Redesigning a nanobody against the ISPsy30 transposase

Target, the Tn3 family transposase ISPsy30 from Pseudomonas: MSNKNKLLTVFSDAEQEALYGLPDFDDAQRLEYLALTESELAFASSRPSLQAQVYCVLQIGYFKAKHAFFRFDWHEVEDDCAFVLSRYFHGEAFERKAITKHEHYSQRGQIAELFGYRSWAASFLPQLAQQAEQIVRRDVMPGFVAAELIVWLSEHKIIRPGHTTLQEPGQ

Starting nanobody binder, numbered sequentially along its chain: EVQLVESGGGLVQPGGSLRLSCVGSGRTFSSYILGWYRQAPGQEPEFLARIFVSGTTNYADSVKGRFTISRDLAKSTVYLQMDYLKPEDTAVYYCNALPLDNLSSAWGQGTQVTVSS

A model of the two together, with the target as the first chain:
Amino acid sequence: MSNKNKLLTVFSDAEQEALYGLPDFDDAQRLEYLALTESELAFASSRPSLQAQVYCVLQIGYFKAKHAFFRFDWHEVEDDCAFVLSRYFHGEAFERKAITKHEHYSQRGQIAELFGYRSWAASFLPQLAQQAEQIVRRDVMPGFVAAELIVWLSEHKIIRPGHTTLQEPGQ
Amino acid sequence: EVQLVESGGGLVQPGGSLRLSCVGSGRTFSSYILGWYRQAPGQEPEFLARIFVSGTTNYADSVKGRFTISRDLAKSTVYLQMDYLKPEDTAVYYCNALPLDNLSSAWGQGTQVTVSS
């Protein structure tokens, strides 16, 4: 690990992990974030396979926790997956193959809409630039600016930039 | 990740001037908030100047009227013109570039400015 002083990083490793890292739920967090409403479960159950349904429940829970979407391998989410299978799918098993890009992006769009969130887009840059000018009248460090912009995005239900799901195909 | 390289530091007499440069690797700064900061040994980091996407500038009271931030978007470069330098301006000077499209900011490695007779 670099011995950089606080000035040399915008976010600490802990802050970066909290904002952008795949959630690592304990049992209490599984009960909180993976407890679906009827409409959430209806959407997840509409996915074309058990694999896609479990993936969707996990993405809903991770979205509740961090307001972001994640790509992950099944081995990274073993305990969460087991919880979801037990709670909603009668402990059934599925073939552990990768989710397609099409299914991943379809779920993202629909989950964001379900929670009233708008995906990040370059069209938000003018608003964000204007907000940054208002924020920094009183603060001097770029980490505070970034943190306040993240709060502003959350308050306006805009998914924050910088996670892997912001890539636009062919655009 | 953007890489930033500061230059232009050195030894200068009190009352003198220096111009610092910070070059970003291969990217335009058009959607970046750009800034200059300094840290003296044993001191907390200090904000000096910032230039917003709009071109609007912001300065710390301690340097207002003596320091000027500017940028050249075509060269992906931000500058700090420092006039009427004082011994208390002695520090390592850092540039920061904060992109608004991913909020993943970068710092340079710093350039030493020493104001001494």

Every structure and outcome here is a computed prediction, not a laboratory measurement.

Q: Is binding predicted to improve with methionine in place of the binder's Ile33, leucine in place of Arg50 and phenylalanine in place of Pro99? Ile33 (CDR1) grazes target Ala132 and Val145, Arg50 (CDR2) meets Val136 and hydrogen-bonds to Val140's backbone, and Pro99 (CDR3) has no lasting contact.

A: Yes, greatly. Met33 packs against target Pro142 and Val145, and Leu50 against Val136 and Val140, while Phe99 finds no steady partner. The binder's Tyr37 takes over the hydrogen bond. Nonpolar side chains probably suit this greasy patch. All three changes carry forward into the template, the best design so far.

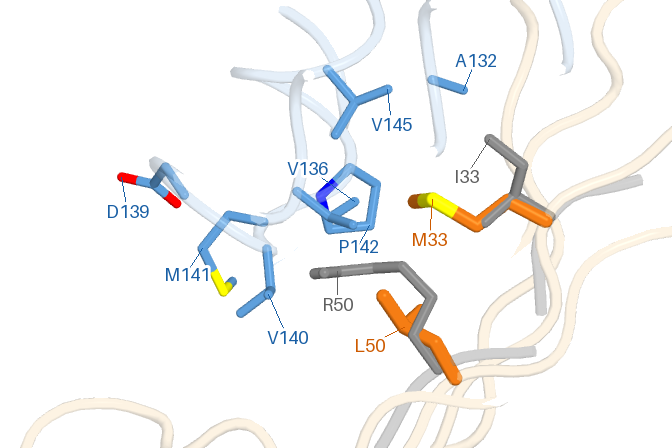
Leu50 and Met33 near target Val136, Val140 and Pro142, with old side chains gray, new ones orange and target residues blue. Dashes in these pictures mark polar contacts in a single prediction; the text counts only contacts that most of the models share.

Q: Does predicted binding go up, down or stay flat with arginine in place of Ser54, phenylalanine in place of Leu98 and serine in place of Leu100? Ser54 hydrogen-bonds to target Glu133, while the CDR3 leucines rest on Val145 and Ala129 respectively.

A: Sharply down, with no reliable pose. Disturbing two nonpolar contacts at once may be responsible.

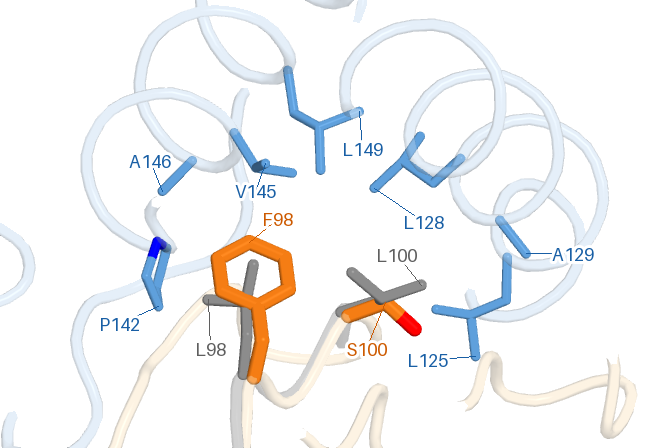
Phe98 and Ser100, overlaid on the template's pose, near target Val145 and Ala129.

Q: Would one anticipate a drop in predicted binding with leucine in place of Phe52, phenylalanine in place of Leu98 and arginine in place of Ser105? Phe52 covers target Ala132, Glu133 and Val136, Leu98 meets Val145, and Ser105 touches Val10.

A: Yes, binding is predicted to be much weaker. No dependable complex emerges, so crowding by the larger Phe98 or Arg105 is only a guess.

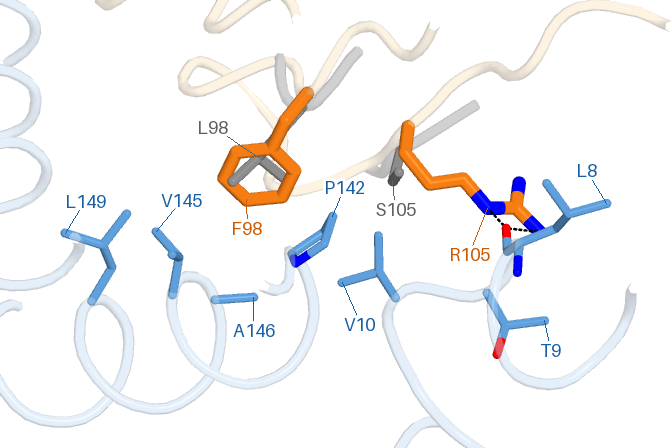
Arg105 and Phe98 near target Val10 and Val145.

Q: Would predicted binding hold steady with tryptophan in place of Phe52, threonine in place of Asn58 and tyrosine in place of Leu103? Phe52 lies on the target's Glu133 helix, Asn58 grazes Val136, and Leu103 nestles among Leu149, Ile150 and Pro161.

A: No, it would fall steeply, leaving the pose uncertain. Tyrosine's ring and hydroxyl may fit that nonpolar pocket poorly.

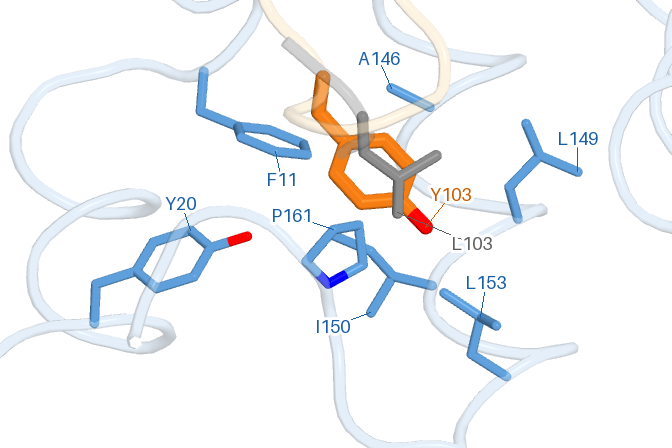
Tyr103 near target Leu149, Ile150 and Pro161.

Q: Is binding predicted to improve with glutamine in place of Phe52, arginine in place of Ser54 and methionine in place of Asn96? The first two contact target Glu133, and Asn96 touches Pro142.

A: No, it is about the same, and the template stays. In a shifted pose, Gln52 hydrogen-bonds to target Glu133's backbone, Arg54 forms a salt bridge with Glu133, and Met96 keeps Pro142. These polar gains may offset the Pro142 contacts that three other binder residues lose.

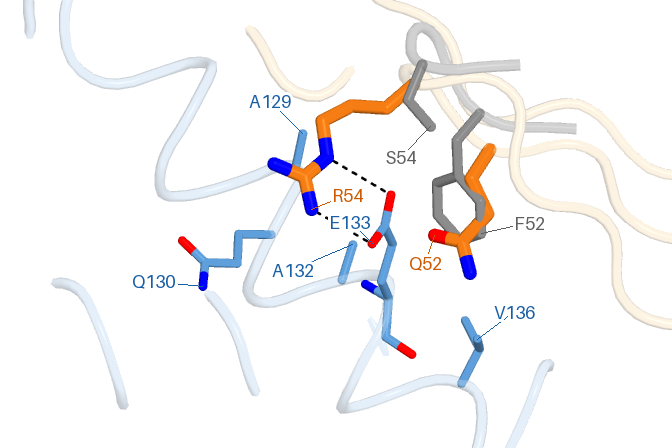
Gln52 and Arg54 near target Gln130 and Glu133.

Q: Is the forecast up, down or flat with isoleucine in place of Leu98, tyrosine in place of Leu103 and glycine in place of Ser105? These contact target Val145, the Leu149 pocket and Val10 respectively.

A: Far down, with no credible placement. Tyr103 is again a suspect, though glycine could also loosen the loop.

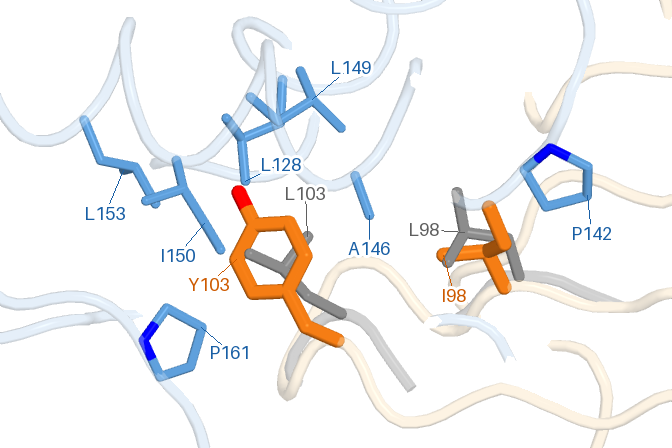
Tyr103 and Ile98 near target Leu149 and Pro142.

Q: Would one anticipate a drop in predicted binding with arginine in place of Leu50, leucine in place of Phe52 and leucine in place of Ser104? Leu50 and Phe52 share target Val136, Leu50 also covers Val140, and Ser104 brushes Thr164.

A: Yes, binding is expected to be far weaker. The pose shifts, Leu104 reaches target His163, and Leu52 lacks the Ala132 contact. Arg50 regains its hydrogen bond to Val140, but the binder's Tyr37 loses its own, and Phe47 leaves Val140. This suggests Val140 prefers a nonpolar neighbour.

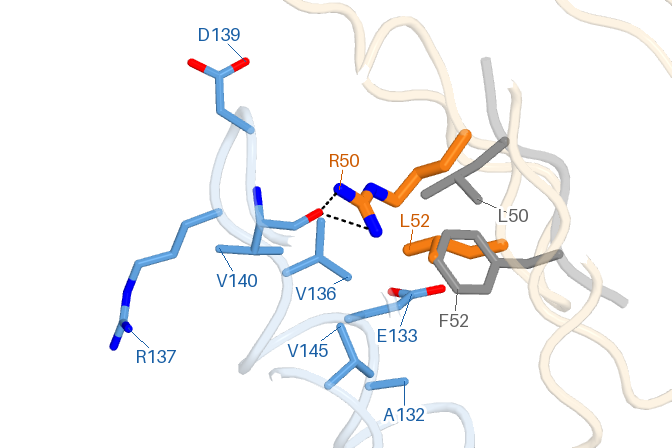
Arg50 and Leu52 near target Val136 and Val140.

Q: Would predicted binding be unchanged with histidine in place of Leu98, tyrosine in place of Asp101 and proline in place of Ser105? They touch target Val145, Leu125 and Val10 respectively.

A: No, it would drop heavily, and no pose is trustworthy. Histidine brings polarity to a greasy contact and proline constrains the backbone, so either might hurt.

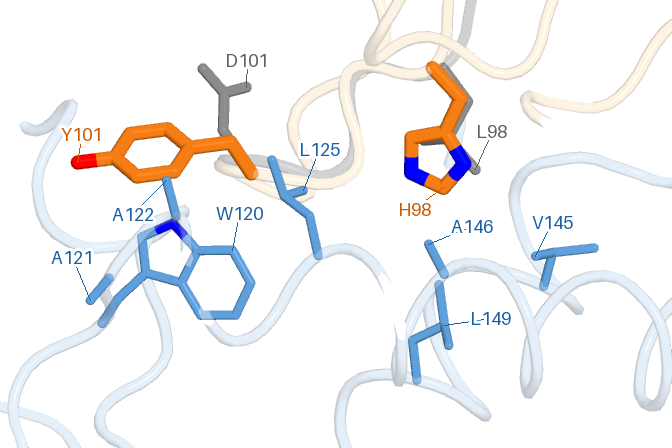
Tyr101 and His98 near target Leu125 and Val145.

Q: Is binding predicted to improve with aspartate in place of Leu100, glutamate in place of Asp101 and phenylalanine in place of Leu103? These rest on target Ala129, Leu125 and the Leu149 pocket respectively.

A: No, it is much worse. The binder shifts, and although Phe103 adds target Leu153, both acidic residues merely skim the surface. Charge probably substitutes poorly for Leu100's packing.

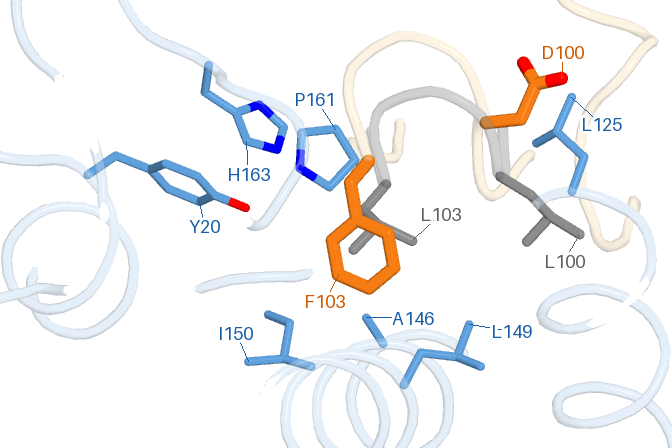
Phe103 and Asp100 near target Leu149 and Leu125.

Q: Does modelled binding go up, down or stay flat with asparagine in place of Phe52, tryptophan in place of Asp101 and methionine in place of Leu103? They contact the target's Glu133 helix, Leu125 and the Leu149 pocket respectively.

A: Steeply down. In a shifted pose, Asn52 hydrogen-bonds to target Ala129's backbone and Trp101 spreads from Trp120 to Pro169, but Met103 loses Ile150 and Pro161. Broad new contact apparently cannot make up for disturbing the existing fit.

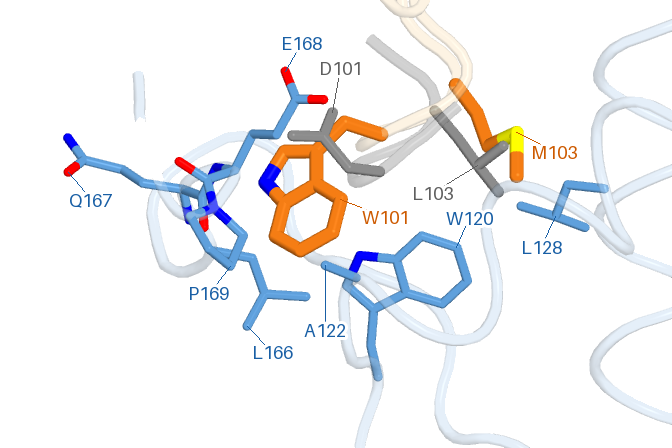
Met103 and Trp101 near target Leu128, Trp120 and Pro169.

Q: Would one anticipate a drop in computed binding with phenylalanine in place of Asn96, tyrosine in place of Asp101 and arginine in place of Ser105? They touch target Pro142, Leu125 and Val10 respectively.

A: Yes, binding is predicted to be much weaker. The binder docks differently, with Phe96 on target Phe144, Tyr101 on Lys66, and Arg105 pairing with Glu148 and Glu155. Three larger side chains may not fit the original arrangement.

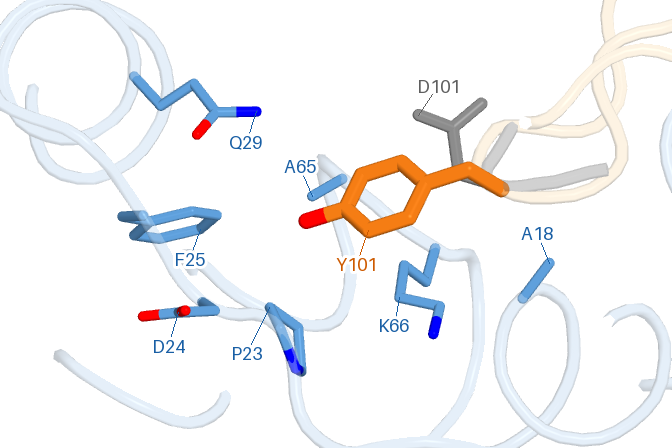
Tyr101 near target Ala65 and Lys66, with the template overlaid on the variant's pose.

Q: Would predicted binding stay the same with aspartate in place of Thr56, arginine in place of Asn58 and arginine in place of Leu100? The first two graze target Glu133 and Val136, and Leu100 rests on Ala129.

A: No, it would decrease greatly. The pose shifts and Arg58 hydrogen-bonds to target Val136's backbone, but Asp56 holds nothing and Arg100 hardly makes contact. Lost packing is a plausible cause, as the binder's Met33 also leaves Pro142 and Val145.

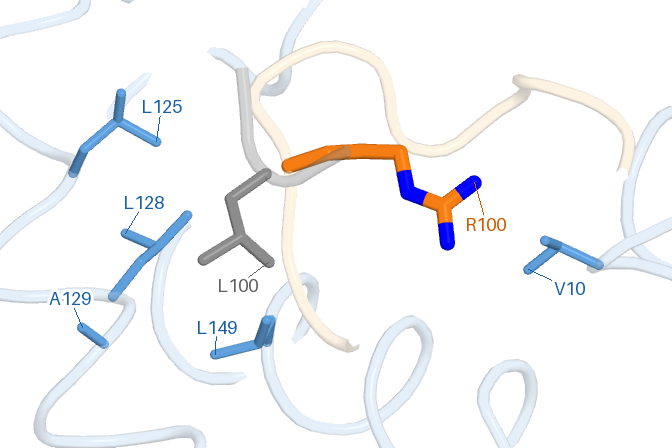
Arg100 near target Leu125, Leu128 and Ala129.

Q: Is binding predicted to improve with tryptophan in place of Phe52, isoleucine in place of Leu100 and threonine in place of Leu103? These meet the target's Glu133 helix, Ala129 and the Leu149 pocket respectively.

A: No, it is far worse, without a convincing pose. Threonine may be too small and polar for the pocket, though Trp52 is also suspect.

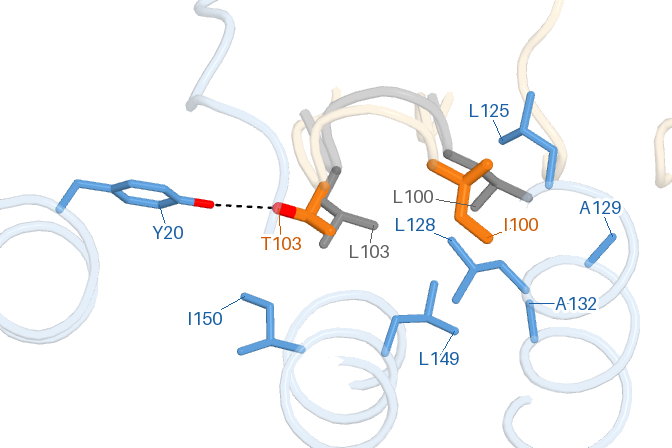
Thr103 and Ile100 near target Leu149 and Ala129.

Q: Is the forecast up, down or flat with threonine in place of Ser31, isoleucine in place of Leu98 and valine in place of Asn102? Ser31 touches target Leu125, Leu98 meets Val145, and Asn102 skims the loop around Gly162.

A: Far down. Thr31 keeps target Leu125, Ile98 adds Pro142, and Val102 settles on Gly162. The pose shifts and some packing elsewhere goes, but the contacts hardly explain so large a fall.

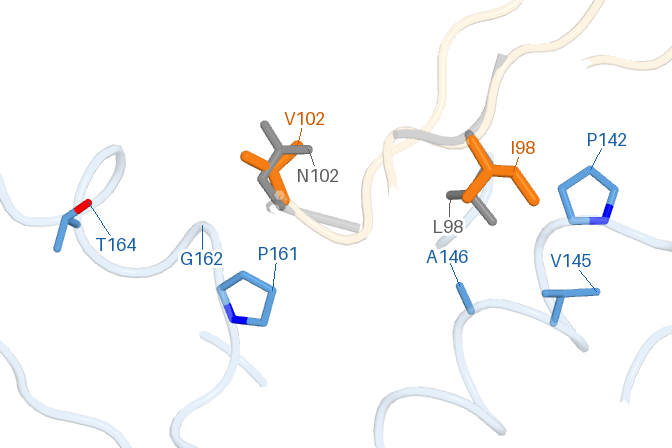
Ile98 and Val102 near target Pro142, Val145 and Gly162.

Q: Would one anticipate a drop in predicted binding with methionine in place of Leu50, leucine in place of Asn102 and valine in place of Leu103? Leu50 covers target Val136 and Val140, Asn102 skims Gly162, and Leu103 fills the Leu149 pocket.

A: Yes, binding is expected to weaken, though less drastically. Val103 keeps the pocket and adds target Ala146, Leu102 stays peripheral, and Met50 loses Val140, which may account for the decline.

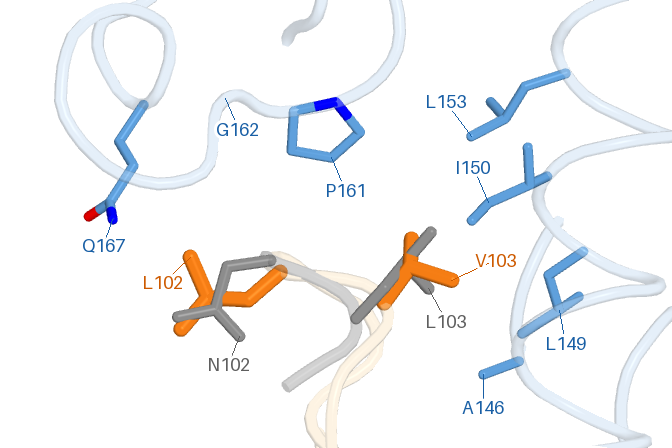
Val103 and Leu102 near target Leu149, Ile150 and Pro161.

Q: Would predicted binding remain the same with serine in place of Tyr32, tryptophan in place of Asn102 and arginine in place of Ser104? Tyr32 has no lasting contact, and the others just brush the target loop around Thr164.

A: No, it would increase. Ser32 and Trp102 add little direct contact, while Arg104 lies against target Tyr20 and the binder's Gln39 gains Leu7. Arginine pairs well with aromatic rings and may help, though it is not tested alone. All three changes are kept.

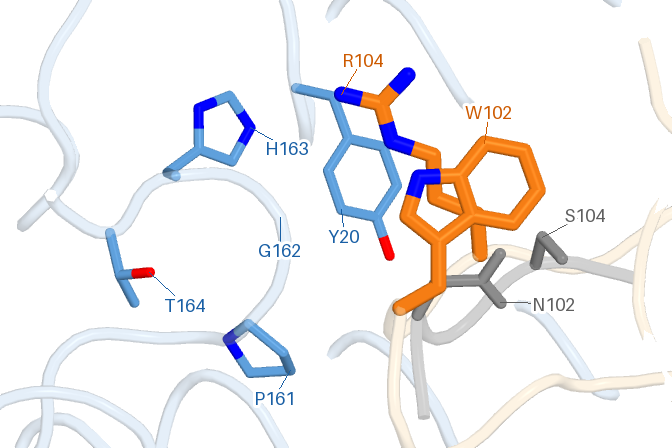
Trp102 and Arg104 near target Tyr20, Pro161 and Gly162.

This design is the best overall, predicted to bind far better than the start, with a moderately confident interface.

Final sequence: EVQLVESGGGLVQPGGSLRLSCVGSGRTFSSSMLGWYRQAPGQEPEFLALIFVSGTTNYADSVKGRFTISRDLAKSTVYLQMDYLKPEDTAVYYCNALFLDWLRSAWGQGTQVTVSS

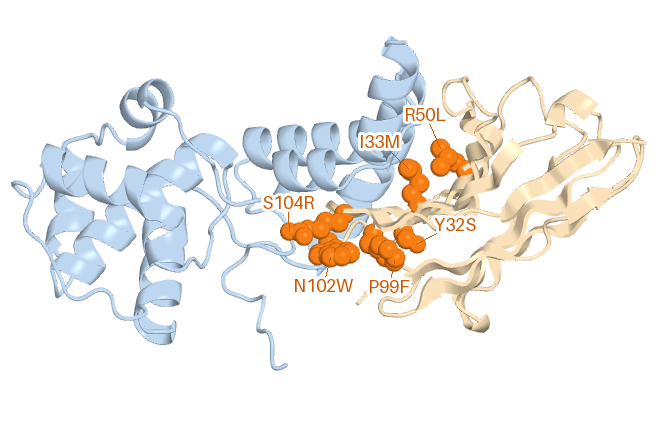
The final complex, with the target pale blue, the binder pale orange and changed side chains as orange spheres.

The predictions favor nonpolar coverage of target Val136, Val140, Pro142 and Val145 by the binder's Met33, Leu50 and Leu98, supported by framework Tyr37, Phe47 and Trp107. They also favor leucine at binder position 100, against target Leu128 and Ala129, and at 103, against Leu149 and Pro161. Target Glu133 accepts polar partners, either Ser54 beside Phe52 or Arg54 beside Gln52. At the rim, a long arginine at binder position 104 can reach target Tyr20.

The predictions discourage returning arginine to binder position 50 or replacing Leu98, Leu100, Asp101, Leu103 or Ser105. Every variant doing so fares worse, although changes always come in groups, so blame for any single one remains an inference.